# Varying an antibody Fv against a bacterial dehydratase

The surface this antibody covers on its target, a putative bacterial pterin-4-alpha-carbinolamine dehydratase, runs from a helix near the N terminus, across a hairpin turn and its flanking strands, to a neighboring patch around a histidine. It mixes exposed hydrophobic side chains with acidic and basic ones. The light chain variable domain (VL) faces mainly the helix and the turn, while the heavy chain variable domain (VH) faces the turn, the strands and the histidine.

Target sequence: MSPLSFQELESELKQLNGWTIENGKLHRAYQFPSFVEAFGFMSSLALVSEALGHHPEWFNVYNRVTIDLTTHDAGGITSKDIEWARKANQLEQFP

Starting design: VH: QVQLQQSGTELMRPGASVKISCKAFGYTFTKYEINWMKQRPGQGLDWIGYISPGTGEATNNRKFKGKATLTVDRSSSTAYMELSSLTSEDSAVYYCARQLTDTSPFGYWGQGTLVTVSA VL: DIVLTQSPTYLAVSLGQRATISCRASESFDDEFLRGAHWYQQKPGQPPKLLIYRLKKLASGIPARFSGSGSRTDFTLTINPVETDDVATYYCQQSFFFPLTFGSGTKLEIK

Here is the predicted structure of the unmutated complex.
Amino acid sequence: MSPLSFQELESELKQLNGWTIENGKLHRAYQFPSFVEAFGFMSSLALVSEALGHHPEWFNVYNRVTIDLTTHDAGGITSKDIEWARKANQLEQFP
Amino acid sequence: QVQLQQSGTELMRPGASVKISCKAFGYTFTKYEINWMKQRPGQGLDWIGYISPGTGEATNNRKFKGKATLTVDRSSSTAYMELSSLTSEDSAVYYCARQLTDTSPFGYWGQGTLVTVSA
Amino acid sequence: DIVLTQSPTYLAVSLGQRATISCRASESFDDEFLRGAHWYQQKPGQPPKLLIYRLKKLASGIPARFSGSGSRTDFTLTINPVETDDVATYYCQQSFFFPLTFGSGTKLEIK
């Protein structure tokens, strides 16, 4: 799998509300009303991760979840990272 | 209180391998990536790559693929970089560095490790 | 790879005056990517020290006479007023796109 070109990444990022590029990775920070909601979100995305065969680097403290996406063996951001981010955005819309 | 302490100067012969250490203090080692940079005398900085201590996954600059291997030992909070098949082009100061925060660049730097490769 | 070209290579400035260091990227960035531009100071025998990150944020302990700005391809570090402690080499750095790259460097001197 090849990493996205700079132009492809710019184009995709404009369609990914809330996602940015931080330290070369696709990044987003979430804040939920409670730990239960944060954990539920992560639990749902764990299932998505297994279905996609692609897993994030993420961290949770109480109601906050930070997520970084990259494809290590490709050396950058790939369409798998983009697809994961889209699923995350879709999931936050449906409590 | 965040500190990165690197191993000392290495005097090496061509064709040998050297392993440089970077011991981390004052923070949760697995939370932040360790990046490595090369700086030849009087020259700028080249990014070698990084390693995620939590997963052991590394990403290398293609320029250093086959030259530099990045590893970690979580039990000692130490990152390593091994340089193989040394040549005079590998003579440089090597730095490890950690992000200031998860959204910020290199805020904490080791003191540097000088590697000198002589014929 | 994104190439960062700094100018000038050498800069001599009188004490108390303004120094301006430019960094030009080989790609044109939209505004949302500008947060990936950073600046470091390096003195001989020392590791680089972070000055400005995310284009314009001042690192802890860095005096307000340092500032950063930029748009699209061009990033600027401004030192105003220049003091004797500012004699050093300055590097820009980008974290938008792997591989991460540094600028060619600018050596600041007091004339």

Residues are numbered sequentially along each chain, not by an antibody convention. All structures and changes in binding described here are computer predictions, with nothing measured at the bench. Each variant is made from the running best and compared with it, beginning with the starting design.

## VH D102->P

VH D102, in CDR-H3, forms a backbone hydrogen bond with target N23 in the turn. With proline here, the variant underperforms in silico and is set aside. It has no reliably predicted pose, so its contacts cannot be read. Proline lacks an amide hydrogen and restricts the backbone, which may disturb the way this loop meets the turn.

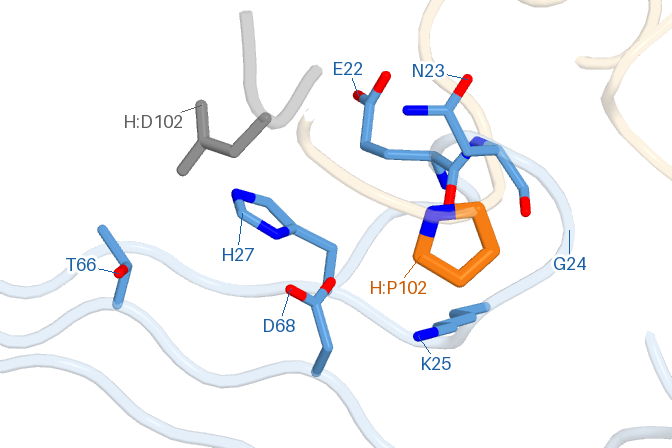
VH D102->P laid onto the earlier design's pose, with the old side chain in gray, the new one in orange, and target E22, N23, G24, K25, H27, T66 and D68 in blue. Here and below, any dashes link polar atoms that lie close in one sampled model; a bond that most other predictions lack is treated as absent in the text.

## VL S95->N + VL F98->W

In CDR-L3, VL S95 rests against target N23 and shares a backbone-to-backbone hydrogen bond with target G24, while VL F98 lies on target G24 and G75. The pair underperforms by a wide margin and is dropped, with no dependable placement on the target. Glycines let a partner approach closely, so larger side chains may simply not fit, although either substitution could be responsible.

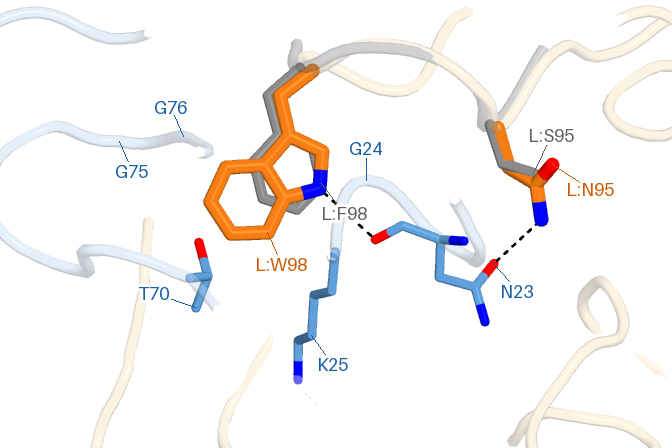
VL S95->N + VL F98->W, with target N23, G24, K25, T70, G75 and G76.

## VL D30->P

VL D30, in CDR-L1, makes a salt bridge with target K14 and a backbone hydrogen bond with target E10, but its negative charge also sits near that of E10. The proline variant performs on a par with the running best and is not kept. Proline leans on target E10, and elsewhere VH S52 gains a hydrogen bond to target E57. Relief from repulsion may roughly offset the lost salt bridge and backbone bond.

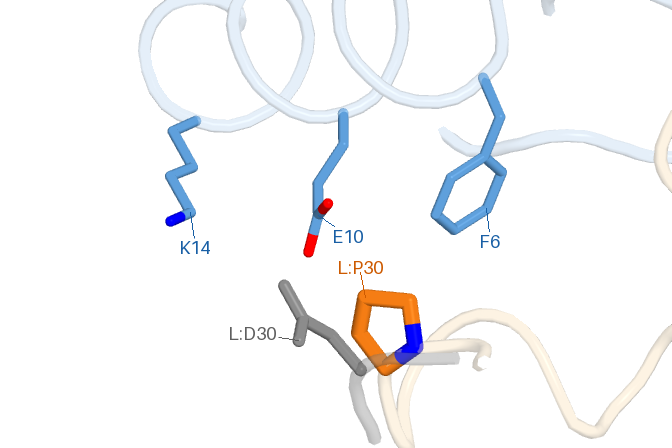
VL D30->P, with target F6, E10 and K14.

## VL D30->G

Glycine removes the same aspartate side chain from its place beside target E10 and K14. Again the computed result is level, and the starting design stays. VL G30 has no lasting contact with the target, which suggests that the aspartate's attractions and repulsion add up to little.

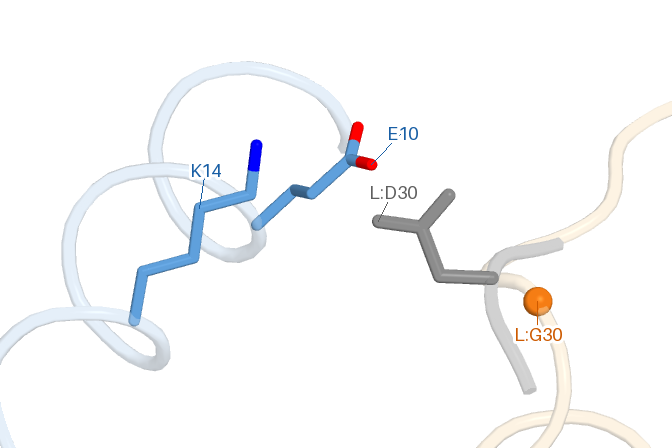
VL D30->G, with target E10 and K14.

## VL S28->L

VL S28, also in CDR-L1, only grazes target F6 and E10. Leucine underperforms in silico and is discarded. The prediction does not settle on a trustworthy pose, and the serine's faint contacts do not explain the loss.

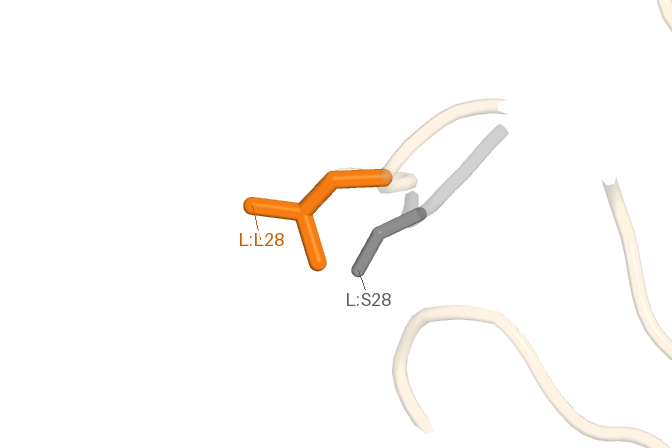
VL S28->L, with no target residue near enough to be drawn.

## VH K31->R

VH K31, in CDR-H1, just brushes target F59 on a strand. The arginine variant outperforms the starting design in silico and becomes the running best.

VH R31 now packs against target F59. The charge is unchanged, but arginine reaches farther and ends in a flat guanidinium group, which probably suits an aromatic ring better. Elsewhere, VL F33 loses its contact with target I21, and VH S52 gains a hydrogen bond to target E57. That bond also appears with VL D30->P without a net benefit, so the ring contact is the likelier explanation.

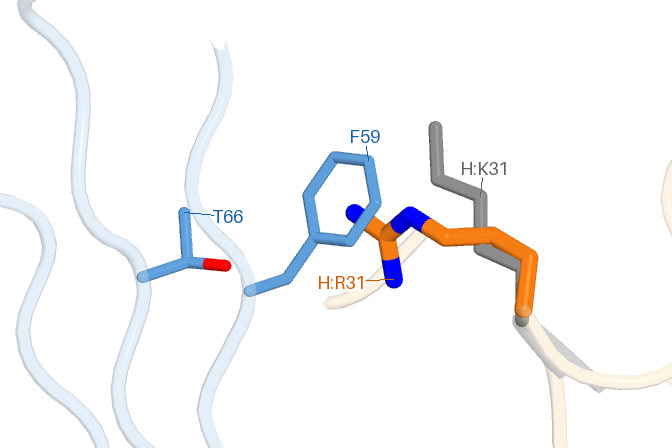
VH K31->R, with target F59 and T66.

## VL D30->S + VL G36->N

In the running best, VL D30 still pairs with target K14 and lies near the like charge of target E10. VL G36, farther along CDR-L1, makes no consistent contact. Together the substitutions outperform the running best, and both are carried forward.

VL S30 hydrogen bonds to target E10, while VL N36 packs against target I21 and hydrogen bonds to its backbone. VL E32 gains the same kinds of contact with I21, and VL F96 meets E10. In exchange, VH D102 loses its bond to target N23, VL S95 its packing on N23, and VH T103 its packing on target H27. A neutral donor beside a glutamate and a new hold on exposed backbone are both plausible benefits, but this variant cannot separate them.

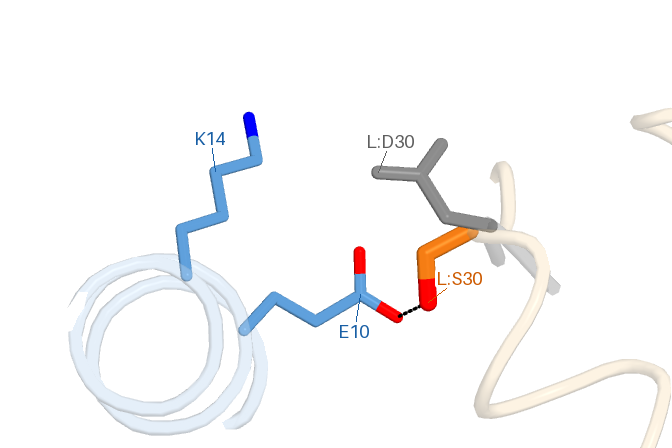
VL D30->S, with target E10 and K14.

## VL R35->Q

VL R35 lies against target T20 in the starting design but has no stable target contact in the running best. Glutamine underperforms in silico, so arginine stays. The new residue also fails to engage the target, and VH T103 regains target H27. These contacts do not account for the result, though a positive charge might help balance the acidic residues of CDR-L1.

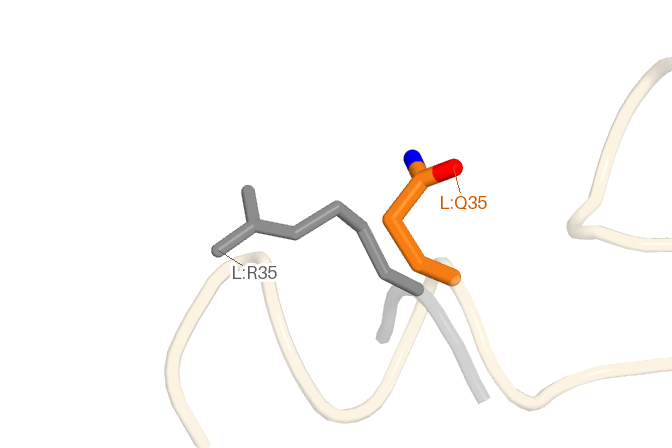
VL R35->Q, with no target residue close enough to show.

## VL S28->K

VL S28 now makes only glancing contact with target F6. Lysine leaves the predicted performance about where it is and is not adopted. It skims F6 much as serine does. Size alone therefore seems an unlikely reason for the earlier leucine result, although that variant has a different background.

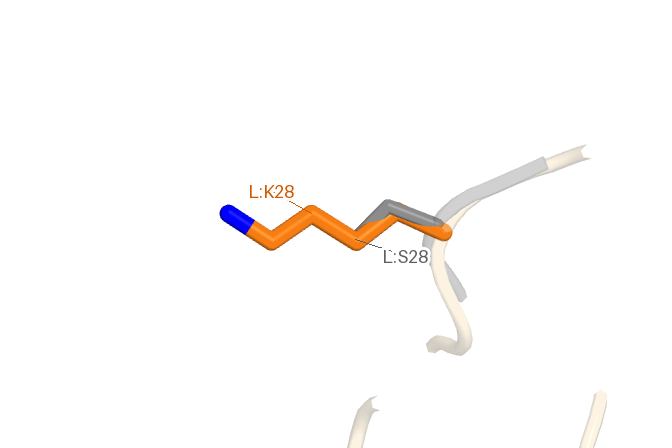
VL S28->K, with no target residue within drawing range.

## VH S52->D

VH S52, in CDR-H2, hydrogen bonds to target E57. The aspartate variant underperforms and is left behind. The bond gives way to a close approach of negative charges, while VH T103 recovers its contact with target H27. Repulsion is the probable cause, especially as VH E33 already places a carboxylate near target E57.

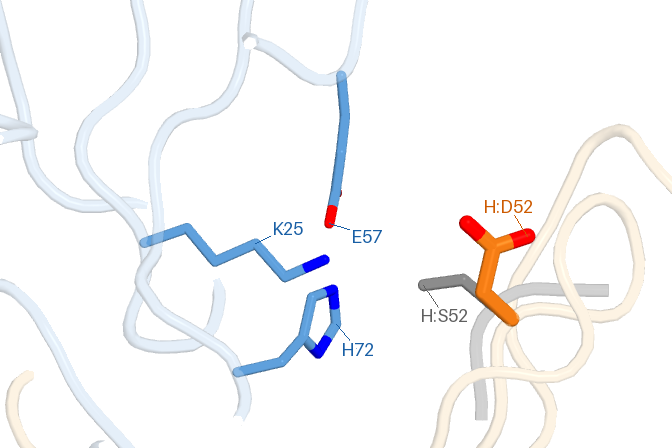
VH S52->D, with target K25, E57 and H72.

## VL F96->M

VL F96, in CDR-L3, nestles among target F6, L9, E10, L13 and I21, where helix meets strand. Methionine underperforms in silico, and phenylalanine is retained.

Of those contacts, VL M96 keeps only I21, and neighboring VL F97 loses target S5. New contacts from VL S95 and VL F98 to target N23, and from VH T103 to target H27, do not make up the difference. A broad, rigid ring apparently fills this largely hydrophobic site better than a slim, flexible chain.

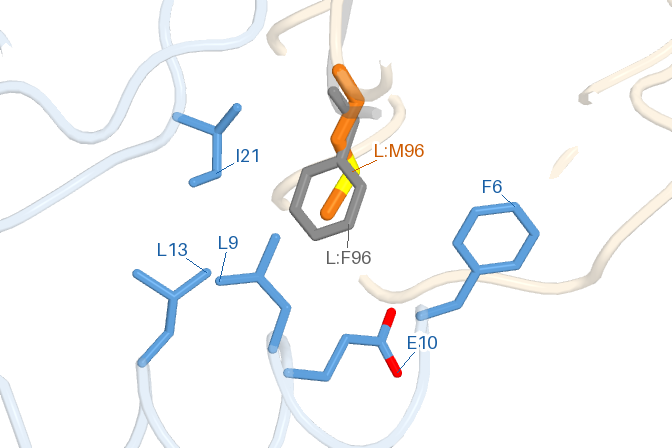
VL F96->M, with target F6, L9, E10, L13 and I21.

## VH T103->Y

VH T103, in CDR-H3, sits against target E22. The tyrosine variant roughly matches the running best and is not carried forward. VH Y103 keeps E22 and adds both packing and a hydrogen bond with target H27. The added contacts bring no evident gain, perhaps because burying polar groups costs about as much as it returns.

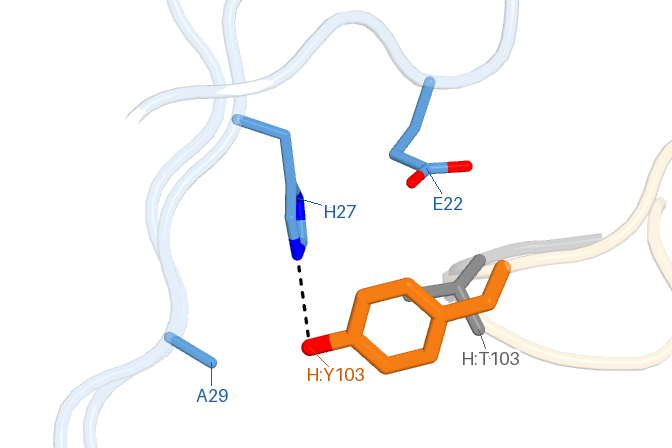
VH T103->Y, with target E22, H27 and A29.

## VL F97->M

VL F97, in CDR-L3, covers target S5, F6 and L9 at the start of the helix. Here methionine outperforms in silico, giving a new running best.

VL M97 touches only target F6, while VL S95 regains its packing on target N23. The reduced contact at position 97 does not itself explain the gain. One possibility is that a flexible side chain lets the loop settle more comfortably against the turn. The same substitution thus has opposite outcomes at adjacent positions.

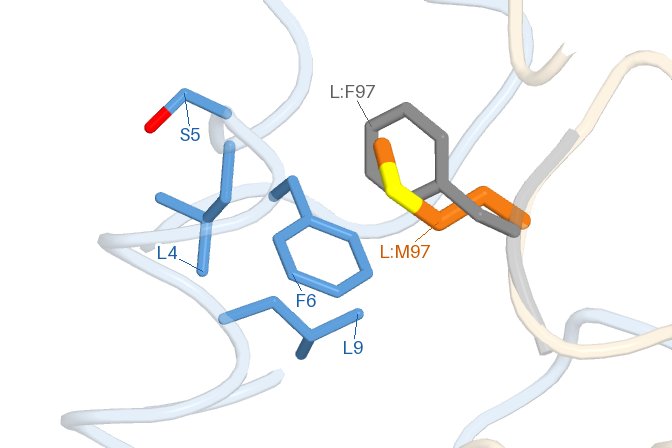
VL F97->M, with target L4, S5, F6 and L9.

## VL R54->N + VL S95->K

VL R54, in CDR-L2, forms a salt bridge with target E22, and VL S95 contacts target N23 and the backbone of G24. This combination underperforms, and neither substitution is kept.

VL N54 no longer holds the target. VL K95 preserves the serine's contacts and adds a hydrogen bond to target N23, but VH S104 loses its backbone bond to that residue. VL R35 picks up a salt bridge with target E22 and a bond to the backbone of target I21. Loss of the original salt bridge or crowding at the turn could each explain the decline.

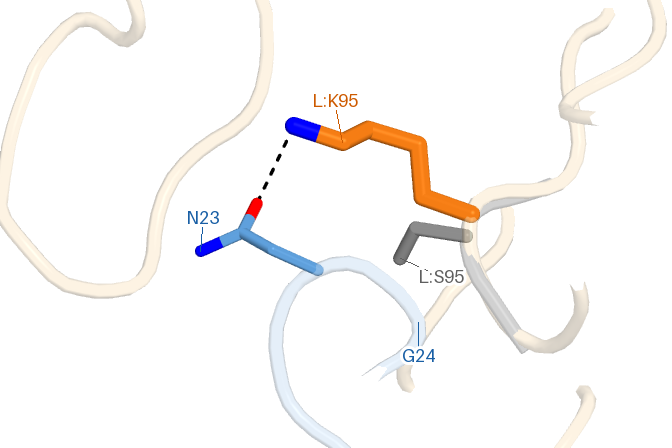
VL S95->K, with target N23 and G24.

## VH S52->A + VH Q99->P

VH S52 supplies the hydrogen bond to target E57, while VH Q99, in CDR-H3, scarcely reaches target N23. In silico the pair underperforms, leaving the running best unchanged. Alanine makes no persistent contact, and proline remains at the fringe of N23. The missing hydroxyl may be to blame, but so may a proline-induced change in loop shape.

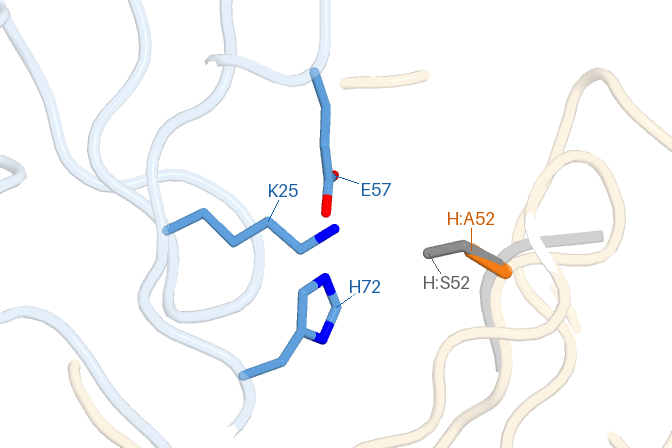
VH S52->A, with target K25, E57 and H72.

## VH K31->R + VL D30->S + VL G36->N + VL F97->M

The overall best design carries these four substitutions. It far outperforms the starting design in silico, and its interface is predicted with confidence.

Final design: VH: QVQLQQSGTELMRPGASVKISCKAFGYTFTRYEINWMKQRPGQGLDWIGYISPGTGEATNNRKFKGKATLTVDRSSSTAYMELSSLTSEDSAVYYCARQLTDTSPFGYWGQGTLVTVSA VL: DIVLTQSPTYLAVSLGQRATISCRASESFSDEFLRNAHWYQQKPGQPPKLLIYRLKKLASGIPARFSGSGSRTDFTLTINPVETDDVATYYCQQSFMFPLTFGSGTKLEIK

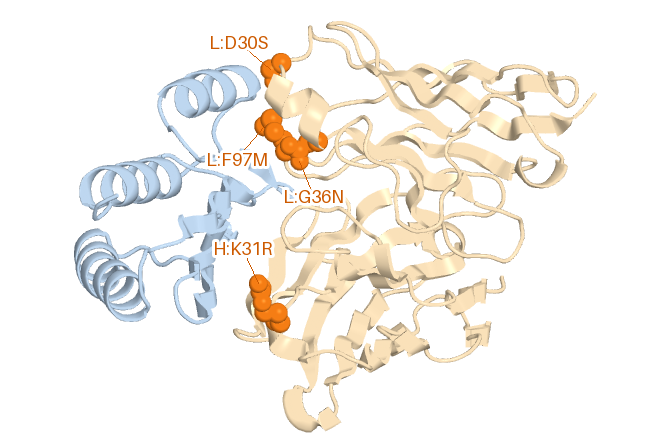
The whole final complex, with the target in pale blue, the binder in pale orange and the side chains that differ from the start as orange spheres.

## What this target wants from a binder

Along the helix, the predictions favor an aromatic ring at VL 96, set among target F6, L9, L13 and I21, with the more flexible methionine beside it at VL 97. They also favor serine at VL 30 and asparagine at VL 36 as a pair, offering neutral hydrogen bonding groups to target E10 and the backbone of I21.

On the strands, the modelled preference is for arginine at VH 31 against target F59 and a small hydroxyl at VH 52 facing target E57. The best design also keeps salt bridges from VL R54 to target E22 and from VH E33 to target K25. VL S95, VL F98 and VH S104 hold the turn, and VH Y50, VH E57 and VH T59 surround target H72, though no variant isolates the value of these retained contacts.

The predictions argue against an acid at VH 52, methionine at VL 96, leucine at VL 28, glutamine at VL 35 and proline at VH 102. On the less certain evidence of paired substitutions, they also discourage proline at VH 99, removing the charge at VL 54, and larger side chains at VL 95 and VL 98, where the binder lies close against the target's turn.